# Mutating a minibinder against an Asp23/Gls24 family protein

The target is an Asp23/Gls24 family envelope stress response protein from Entomoplasmatales.

Target sequence: MNTIDKSVIKVIKDAIVTVPGVVSFSNFNADSYDEIATNDINNAIEFTNTDNITRFRIHVIILSGVNIKDVIKEIQIRVKYELEKISKFTMKYMVDVVVDDLA

Starting binder sequence: NLKKKKLSIKELRKVQRKYLRKANEGFGEELIELLAELFQILLFNVKKAKSEEEKKEILKIFDEVKDIEESFVDEKDKKEHDKIFEEIEKYR

Predicted complex (target, then binder):
């Protein structure tokens, strides 16, 4: 988890902060639900590498009153595109989004 | 049986977050039944609210659960909860 390339982490962060409806990242390791909101993306990303595929699971908090599924889909599209672009489409990525809370 | 148990605001939030996670995981028709259960939990608890502040917090959670339904449940299925919505809204 913590050994992901810094350039990859930056790409993910930059893609997500532009998505309307995202309030913050979510620290899935926080001790209390009251403390899950975070600006530190390193506490919000899980990843696995298998064969040729890198899978990311990104934890977020979404704004109340928006269509949650639409925000999730937009995150997946933007992050996947930017990751594939920096690899010049030689790497396969899968992006899962977990919404841990609404704000 | 959570449908007949008085819960604190923190416990209600925990239940709501659990069901948000299940919606995120794509539980289809099972999601409709889970949301019905959550709405009944909220109705019981808003009836038993001990203060106006608690009632307002429960109604805020209700609004967030409506957002989950709006986001993940097909339009054809959303009418199933209209009656319980009307009952909960009486406390607003």
């Amino acid at each position: 988890m913590n050994t992901i390339d810094k350039s990859v982490i930056k790409v993910i962060k930059d893609a997500i902060v532009t998505v309307p409806g995202v309030v913050s990242f979510s620290n899935f390791n926080a001790d209390s639900y009251d403390e899950i909101a975070t600006n530190d993306i390193n506490n919000a990303i899980e990843f696995t590498n298998t064969d040729n595929i890198t899978r990311f699971r990104i934890h977020v908090i979404i704004l109340s009153g928006v269509n949650i599924k639409d925000v999730i889909k937009e995150i997946q599209i933007r992050v996947k595109y930017e990751l594939e672009k920096i690899s010049k489409f030689t790497m396969k990525y899968m992006v899962d989004v977990v919404v841990d809370d609404l704000a | 049986n959570l449908k007949k148990k008085k819960l604190s605001i923190k416990e209600l939030r925990k239940v709501q977050r659990k069901y948000l996670r299940k919606a995120n995981e794509g539980f289809g028709e099972e999601l409709i039944e889970l949301l019905a259960e959550l709405f009944q939990i909220l109705l019981f608890n808003v009836k038993k609210a001990k203060s106006e502040e608690e009632k307002k917090e429960i109604l805020k959670i209700f609004d967030e659960v409506k957002d989950i339904e709006e986001s993940f449940v097909d339009e054809k299925d959303k009418k199933e909860h209209d009656k319980i919505f009307e009952e909960i809204e009486k406390y607003r």

All structures and outcomes described here are computed predictions, and none has been measured.

1. The first variant carries S71R in binder helix 3, where the serine rests against target N67 and I68 and hydrogen-bonds to the I68 backbone. Predicted affinity falls, so the starting binder remains the parent sequence, the best so far and the basis of the next variant. The mutant cannot be placed reliably on the target. A long, charged arginine probably fits badly where a small hydroxyl approaches the backbone.

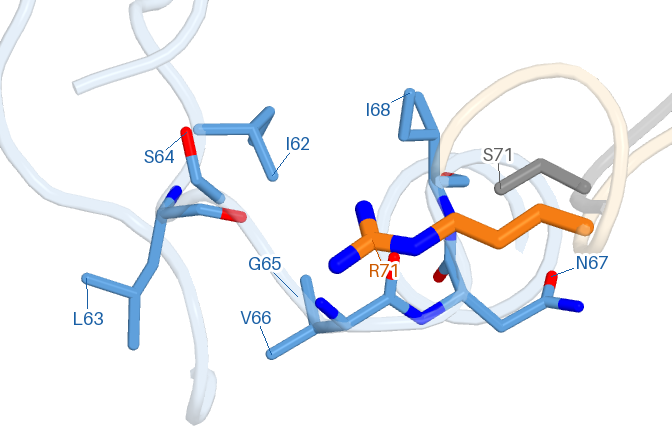
S71R laid onto the parent's pose, with the old side chain in gray, the new one in orange and target residues, including N67 and I68, in blue. Here and below, any dashes link polar atoms that lie close in one sampled model; the discussion ignores those that don't recur across predictions.

2. F62Y in helix 3 and E86K in helix 4 alter binder residues that make no lasting contact with the target. The pair is predicted to be tolerated but brings no gain and is not kept. Both new side chains also stay off the interface, which likely explains why an added hydroxyl and a reversed charge matter so little.

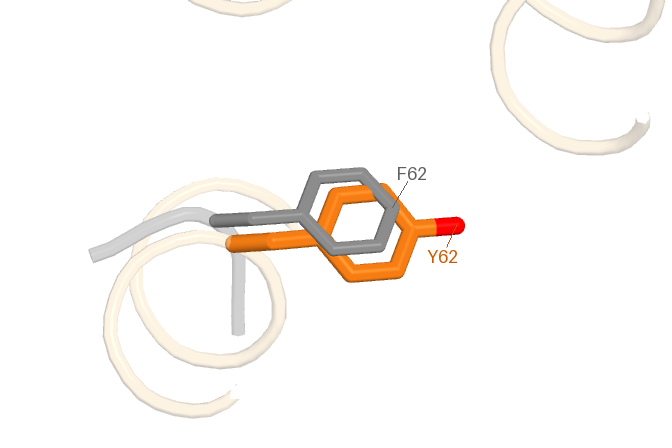
F62Y, with no target residue near enough to draw.

3. R17V replaces a helix 1 arginine that lies against target Y33 and D101 and forms a salt bridge with the latter. The variant is a poorer predicted binder and is set aside. No dependable binding mode emerges. Valine lacks the charge, but its short reach and its β-branched shape, which suits helices poorly, may matter as much.

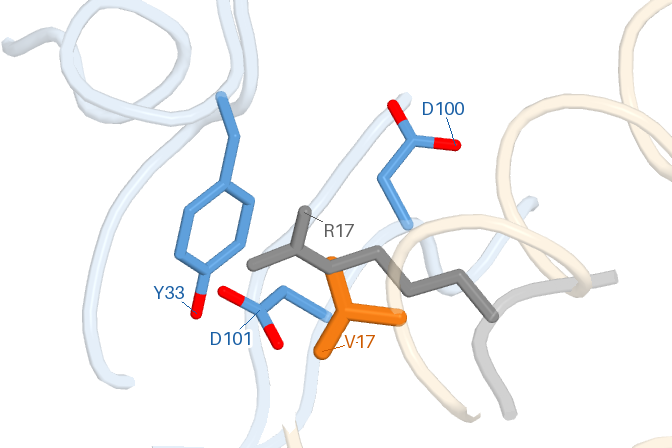
R17V beside target Y33, D100 and D101.

4. Binder N24, in helix 1, hydrogen-bonds to the backbone of target strand residues V97 and V99. The mutation N24I is predicted to impair binding, and the parent sequence stands. The position of the mutant on the target is uncertain. An exposed strand backbone offers polar groups, which a hydrocarbon side chain would presumably leave without a partner.

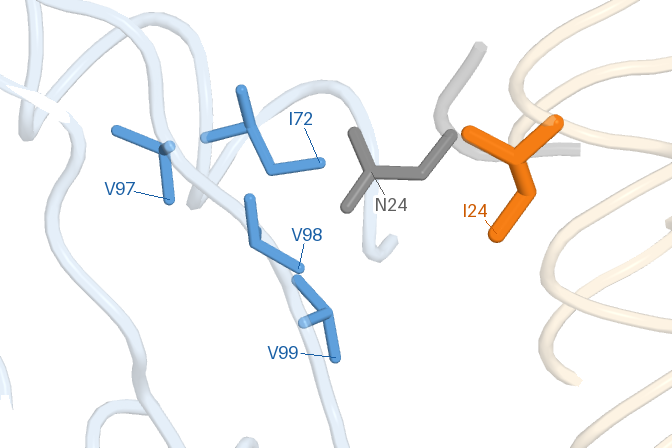
N24I laid onto the parent's pose, near target I72, V97, V98 and V99.

5. R21L and E64W are made together. Binder R21, in helix 1, touches target V98 and pairs with D100, although it sits near the like charge of target R57; binder E64, in helix 3, leans on target L102. The predicted effect is negative, and neither is kept. The complex is too poorly defined to show whether the lost salt bridge or the bulky tryptophan is responsible.

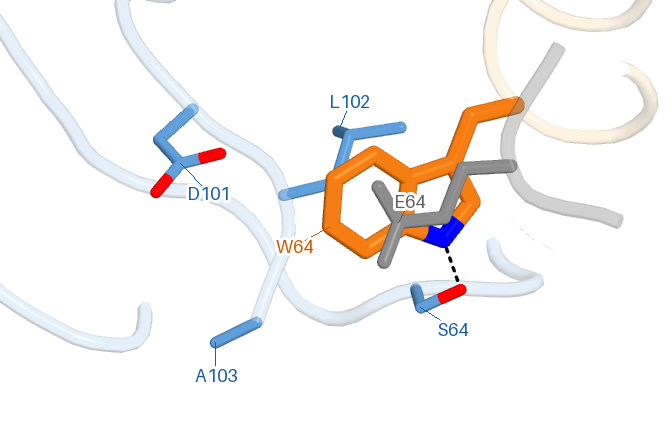
E64W with target S64, D101, L102 and A103.

6. The next variant combines K14L, at a helix 1 position with no stable target contact, and R21T, which removes the arginine that meets target V98 and D100. The combination is predicted to be damaging and is dropped. It yields no trustworthy placement. Like variant 5, it gives up the salt bridge to D100, a plausible shared cause, though neither variant changes R21 alone.

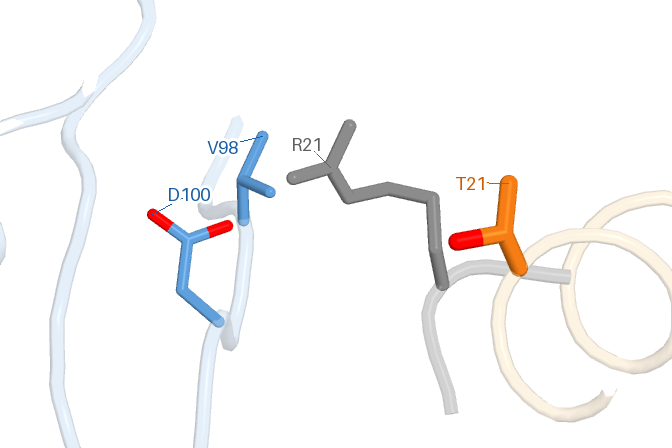
R21T laid onto the parent's pose, next to target V98 and D100.

7. E64R and E70F both lie in helix 3, where E64 contacts target L102 and E70 only grazes target N67. Predicted affinity falls, leaving the parent sequence unchanged. Without a reliable bound structure, contacts cannot explain the result or assign it to either mutation.

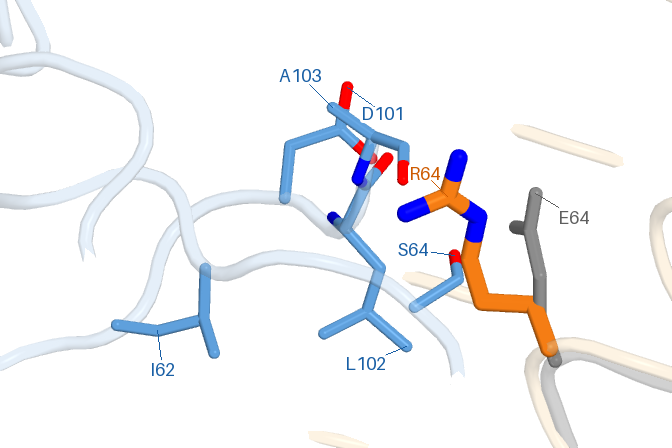
E64R laid onto the parent's pose, near target S64, D101 and L102.

8. F72W enlarges a helix 3 ring that sits against I68, K69 and I72 on a target helix. This variant is a poorer predicted binder and is discarded. How it would dock is unclear, but the larger indole may crowd a site with little room to spare.

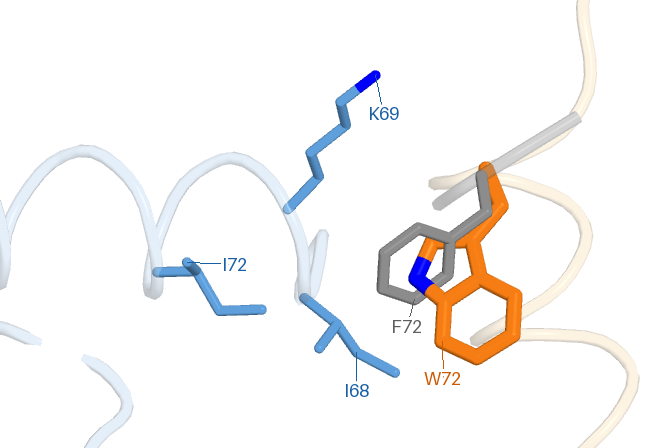
F72W laid onto the parent's pose, against target I68, K69 and I72.

9. R17I and N24F replace the arginine that meets target Y33 and D101 and the asparagine that bonds to the target strand. Together they are predicted to impair binding, so neither is retained. No well-defined complex results. The outcome agrees with variants 3 and 4, and may again reflect β-branching at binder position 17, lost hydrogen bonding at 24, or both.

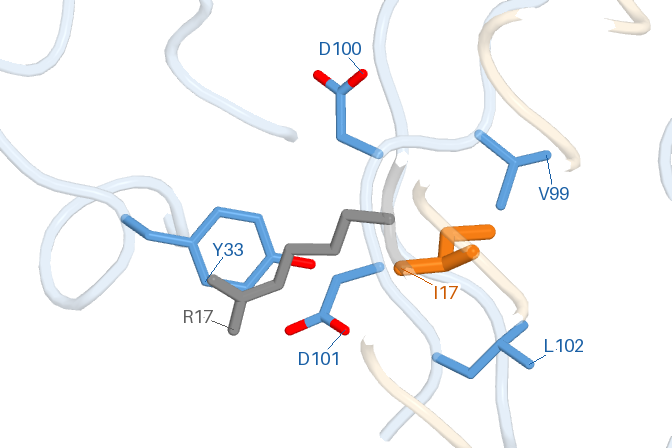
R17I among target Y33, V99, D100, D101 and L102.

10. Q16K changes a helix 1 glutamine that only brushes target D101 and L102. Predicted affinity rises, and the variant becomes the parent sequence. The lysine forms a salt bridge with D101, while binder F72 loses touch with target I72. The gain probably comes from turning a marginal contact into a charge pair with an acidic loop.

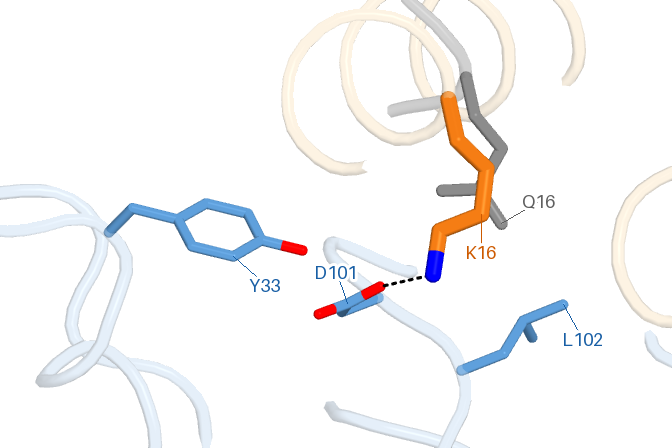
Q16K with target Y33, D101 and L102.

11. F72G removes the binder ring that still rests on target I68 and K69. The predicted effect is strongly positive, and the mutation is carried forward. Glycine makes no lasting contact, and the binder shifts: its K14 forms a salt bridge with target D34 and its K18 meets target Y33, while its L20 leaves target V99, D101 and L102. The benefit seems to come from this new seating, which the ring may have prevented.

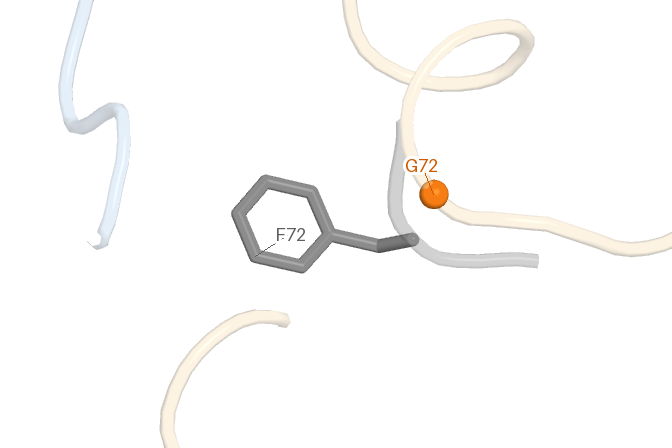
F72G with the old binder laid onto the new pose and no target residue near enough to draw.

12. N24Q lengthens the binder's amide side chain by a methylene. In the shifted parent, N24 touches target V98 and makes hydrogen bonds involving target R57, D100 and the V99 backbone. Predicted affinity falls sharply, and the variant is rejected. Glutamine keeps the V99 bond and lies against that residue, but loses the other partners. The binder moves again, regaining some contacts through L20 and R21 but losing those of K14 with target D34 and K18 with target Y33. This seating apparently depends on the shorter amide.

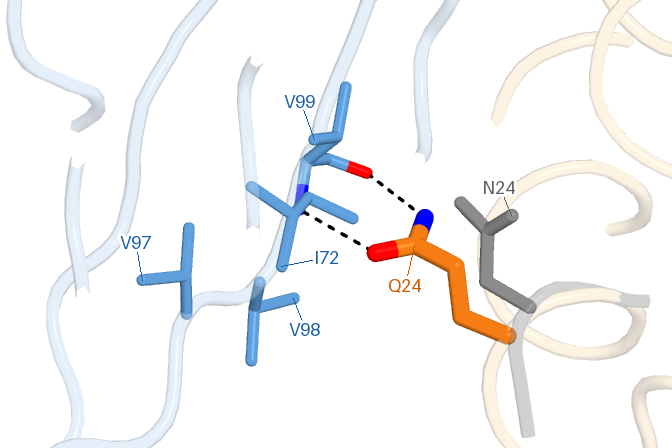
N24Q with the old binder laid onto the new pose, near target I72, V97, V98 and V99.

13. E64Q is paired with G72F. Binder E64 hydrogen-bonds to target S64 and touches L102, but lies near the negative charge of target D101; binder G72 has no regular partner. The pair is predicted to improve binding and enters the parent sequence. Q64 keeps the glutamate's contacts without its charge, and F72 again covers target I68, K69 and I72. As the binder shifts, its L20 returns to target V99, D101 and L102, and its K14 leaves target Y33 and D34. This sequence differs from variant 10 only by E64Q and outranks it, so the glutamine helps, probably by relieving repulsion from D101.

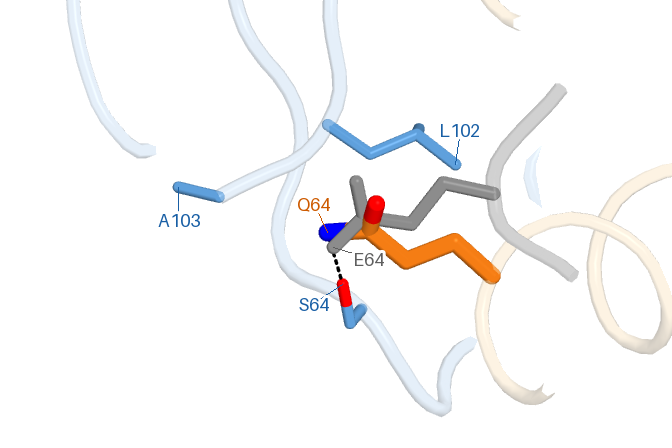
E64Q beside target S64, L102 and A103.

14. F85I alters a helix 4 residue that does not engage the target. Predicted affinity is essentially unchanged, and the parent sequence keeps F85. Isoleucine finds no target partner either, suggesting that this position has little part in recognition.

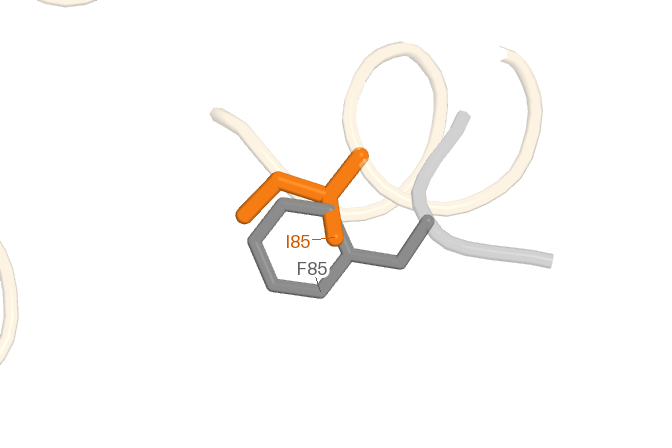
F85I, with no target residue within drawing distance.

15. V15L and N24Q are combined in helix 1. V15 has no persistent target contact, while N24 once more bonds to the backbone of target V97 and V99. The variant is a better predicted binder and becomes the parent sequence. L15 stays off the interface, whereas Q24 bonds to the V99 backbone and nestles against target I72 and V99. Binder K14 and R17 gain contacts with target Y33, and binder I68 loses its contact with target L102. The contrast with variant 12 suggests that the preferred amide length depends on how the binder sits, although leucine, a better helix former than valine, may also contribute.

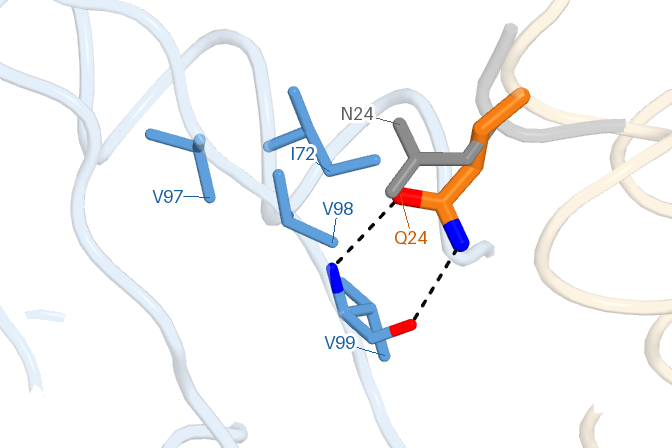
N24Q with target I72, V97, V98 and V99.

16. L20G strips away the helix 1 side chain that lies across target V99, D101 and L102. It is predicted to be severely damaging and is not adopted. Glycine holds none of these contacts. It probably leaves a gap in the nonpolar packing, and its flexibility may also loosen the helix.

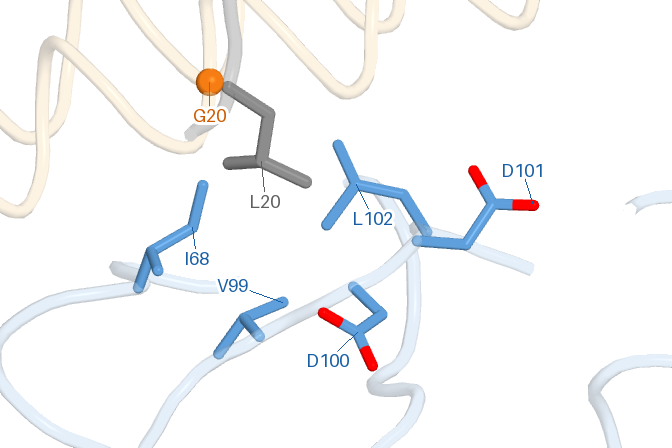
L20G facing target I68, V99, D100, D101 and L102.

17. Q64L replaces a binder glutamine that hydrogen-bonds to target S64 and the L102 backbone while also resting against L102. The predicted effect is negative, so glutamine stays. Leucine preserves the packing but cannot make the hydrogen bonds, which suggests that this site rewards a polar group as well as the absence of charge.

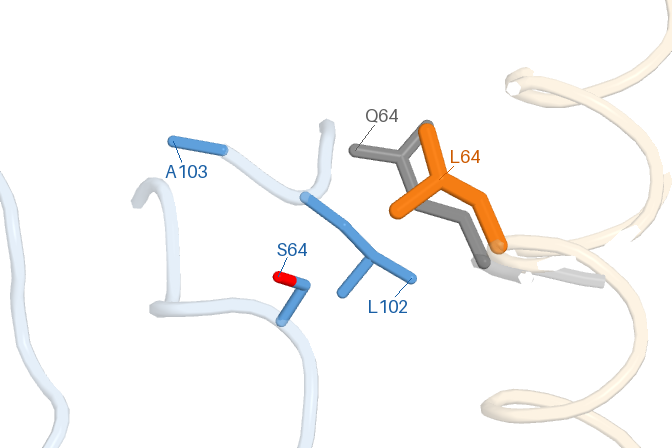
Q64L near target S64, L102 and A103.

18. K10Y and R17L remove positive charges from helix 1. K10 forms a salt bridge with target D34; R17 forms one with target D101, lies against Y33 and D101, and bonds to the Y33 backbone. The pair is predicted to be tolerated, with no clear gain, and is not carried forward. Binder Y10, R13 and L17 now all touch target Y33, and L17 still meets D101, while binder R21 loses contact with target V98. New packing around Y33 may offset the lost polar interactions. Leucine also suits a helix better than the valine and isoleucine tried earlier, although the parent differs too.

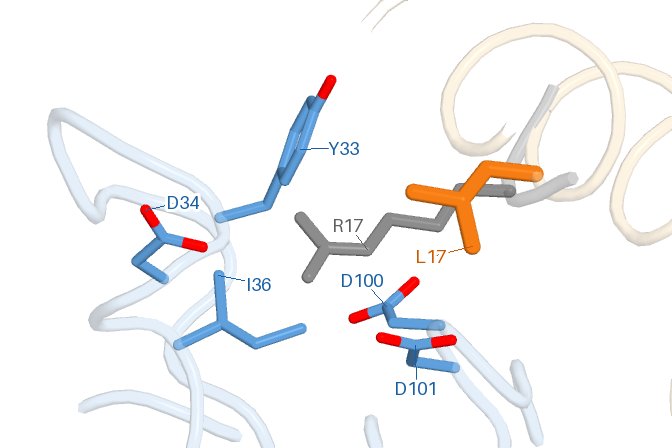
R17L with target Y33, D34, I36, D100 and D101.

The best design overall is variant 15, which carries V15L, Q16K, N24Q and E64Q and is a far better predicted binder than the start.

Final binder sequence: NLKKKKLSIKELRKLKRKYLRKAQEGFGEELIELLAELFQILLFNVKKAKSEEEKKEILKIFDQVKDIEESFVDEKDKKEHDKIFEEIEKYR

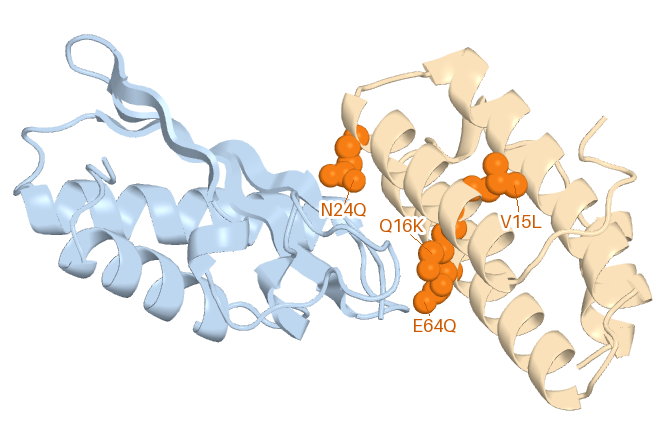
The final complex, with the target in pale blue, the binder in pale orange and the side chains that differ from the start as orange spheres.

The predictions favor a binder whose helix 1 presents positive charge to the target's acidic loops: K16 and R17 to D101, R21 to D100 and K10 to D34. The charges at binder positions 10 and 17 can apparently be traded together for packing around target Y33. The same helix needs a nonpolar side chain such as leucine at position 20, against target V99 and L102, and an amide at 24 to meet the target's strand backbone. Glutamine fills that role in the final design, alongside L15, while asparagine is preferred in the shifted G72 binder.

On helix 3, the predictions favor a neutral, polar glutamine at 64 and a small serine at 71, which join binder D67 in bonding to the target backbone. Position 72 accepts phenylalanine against the target helix, or glycine with a different seating. The changes to avoid are glycine at 20, β-branched residues at 17, hydrophobic residues at 24 or 64, negative charge at 64, added bulk at 71 or 72 and, less certainly, loss of R21. The substitutions tried away from the interface at binder positions 62, 85 and 86 make little predicted difference.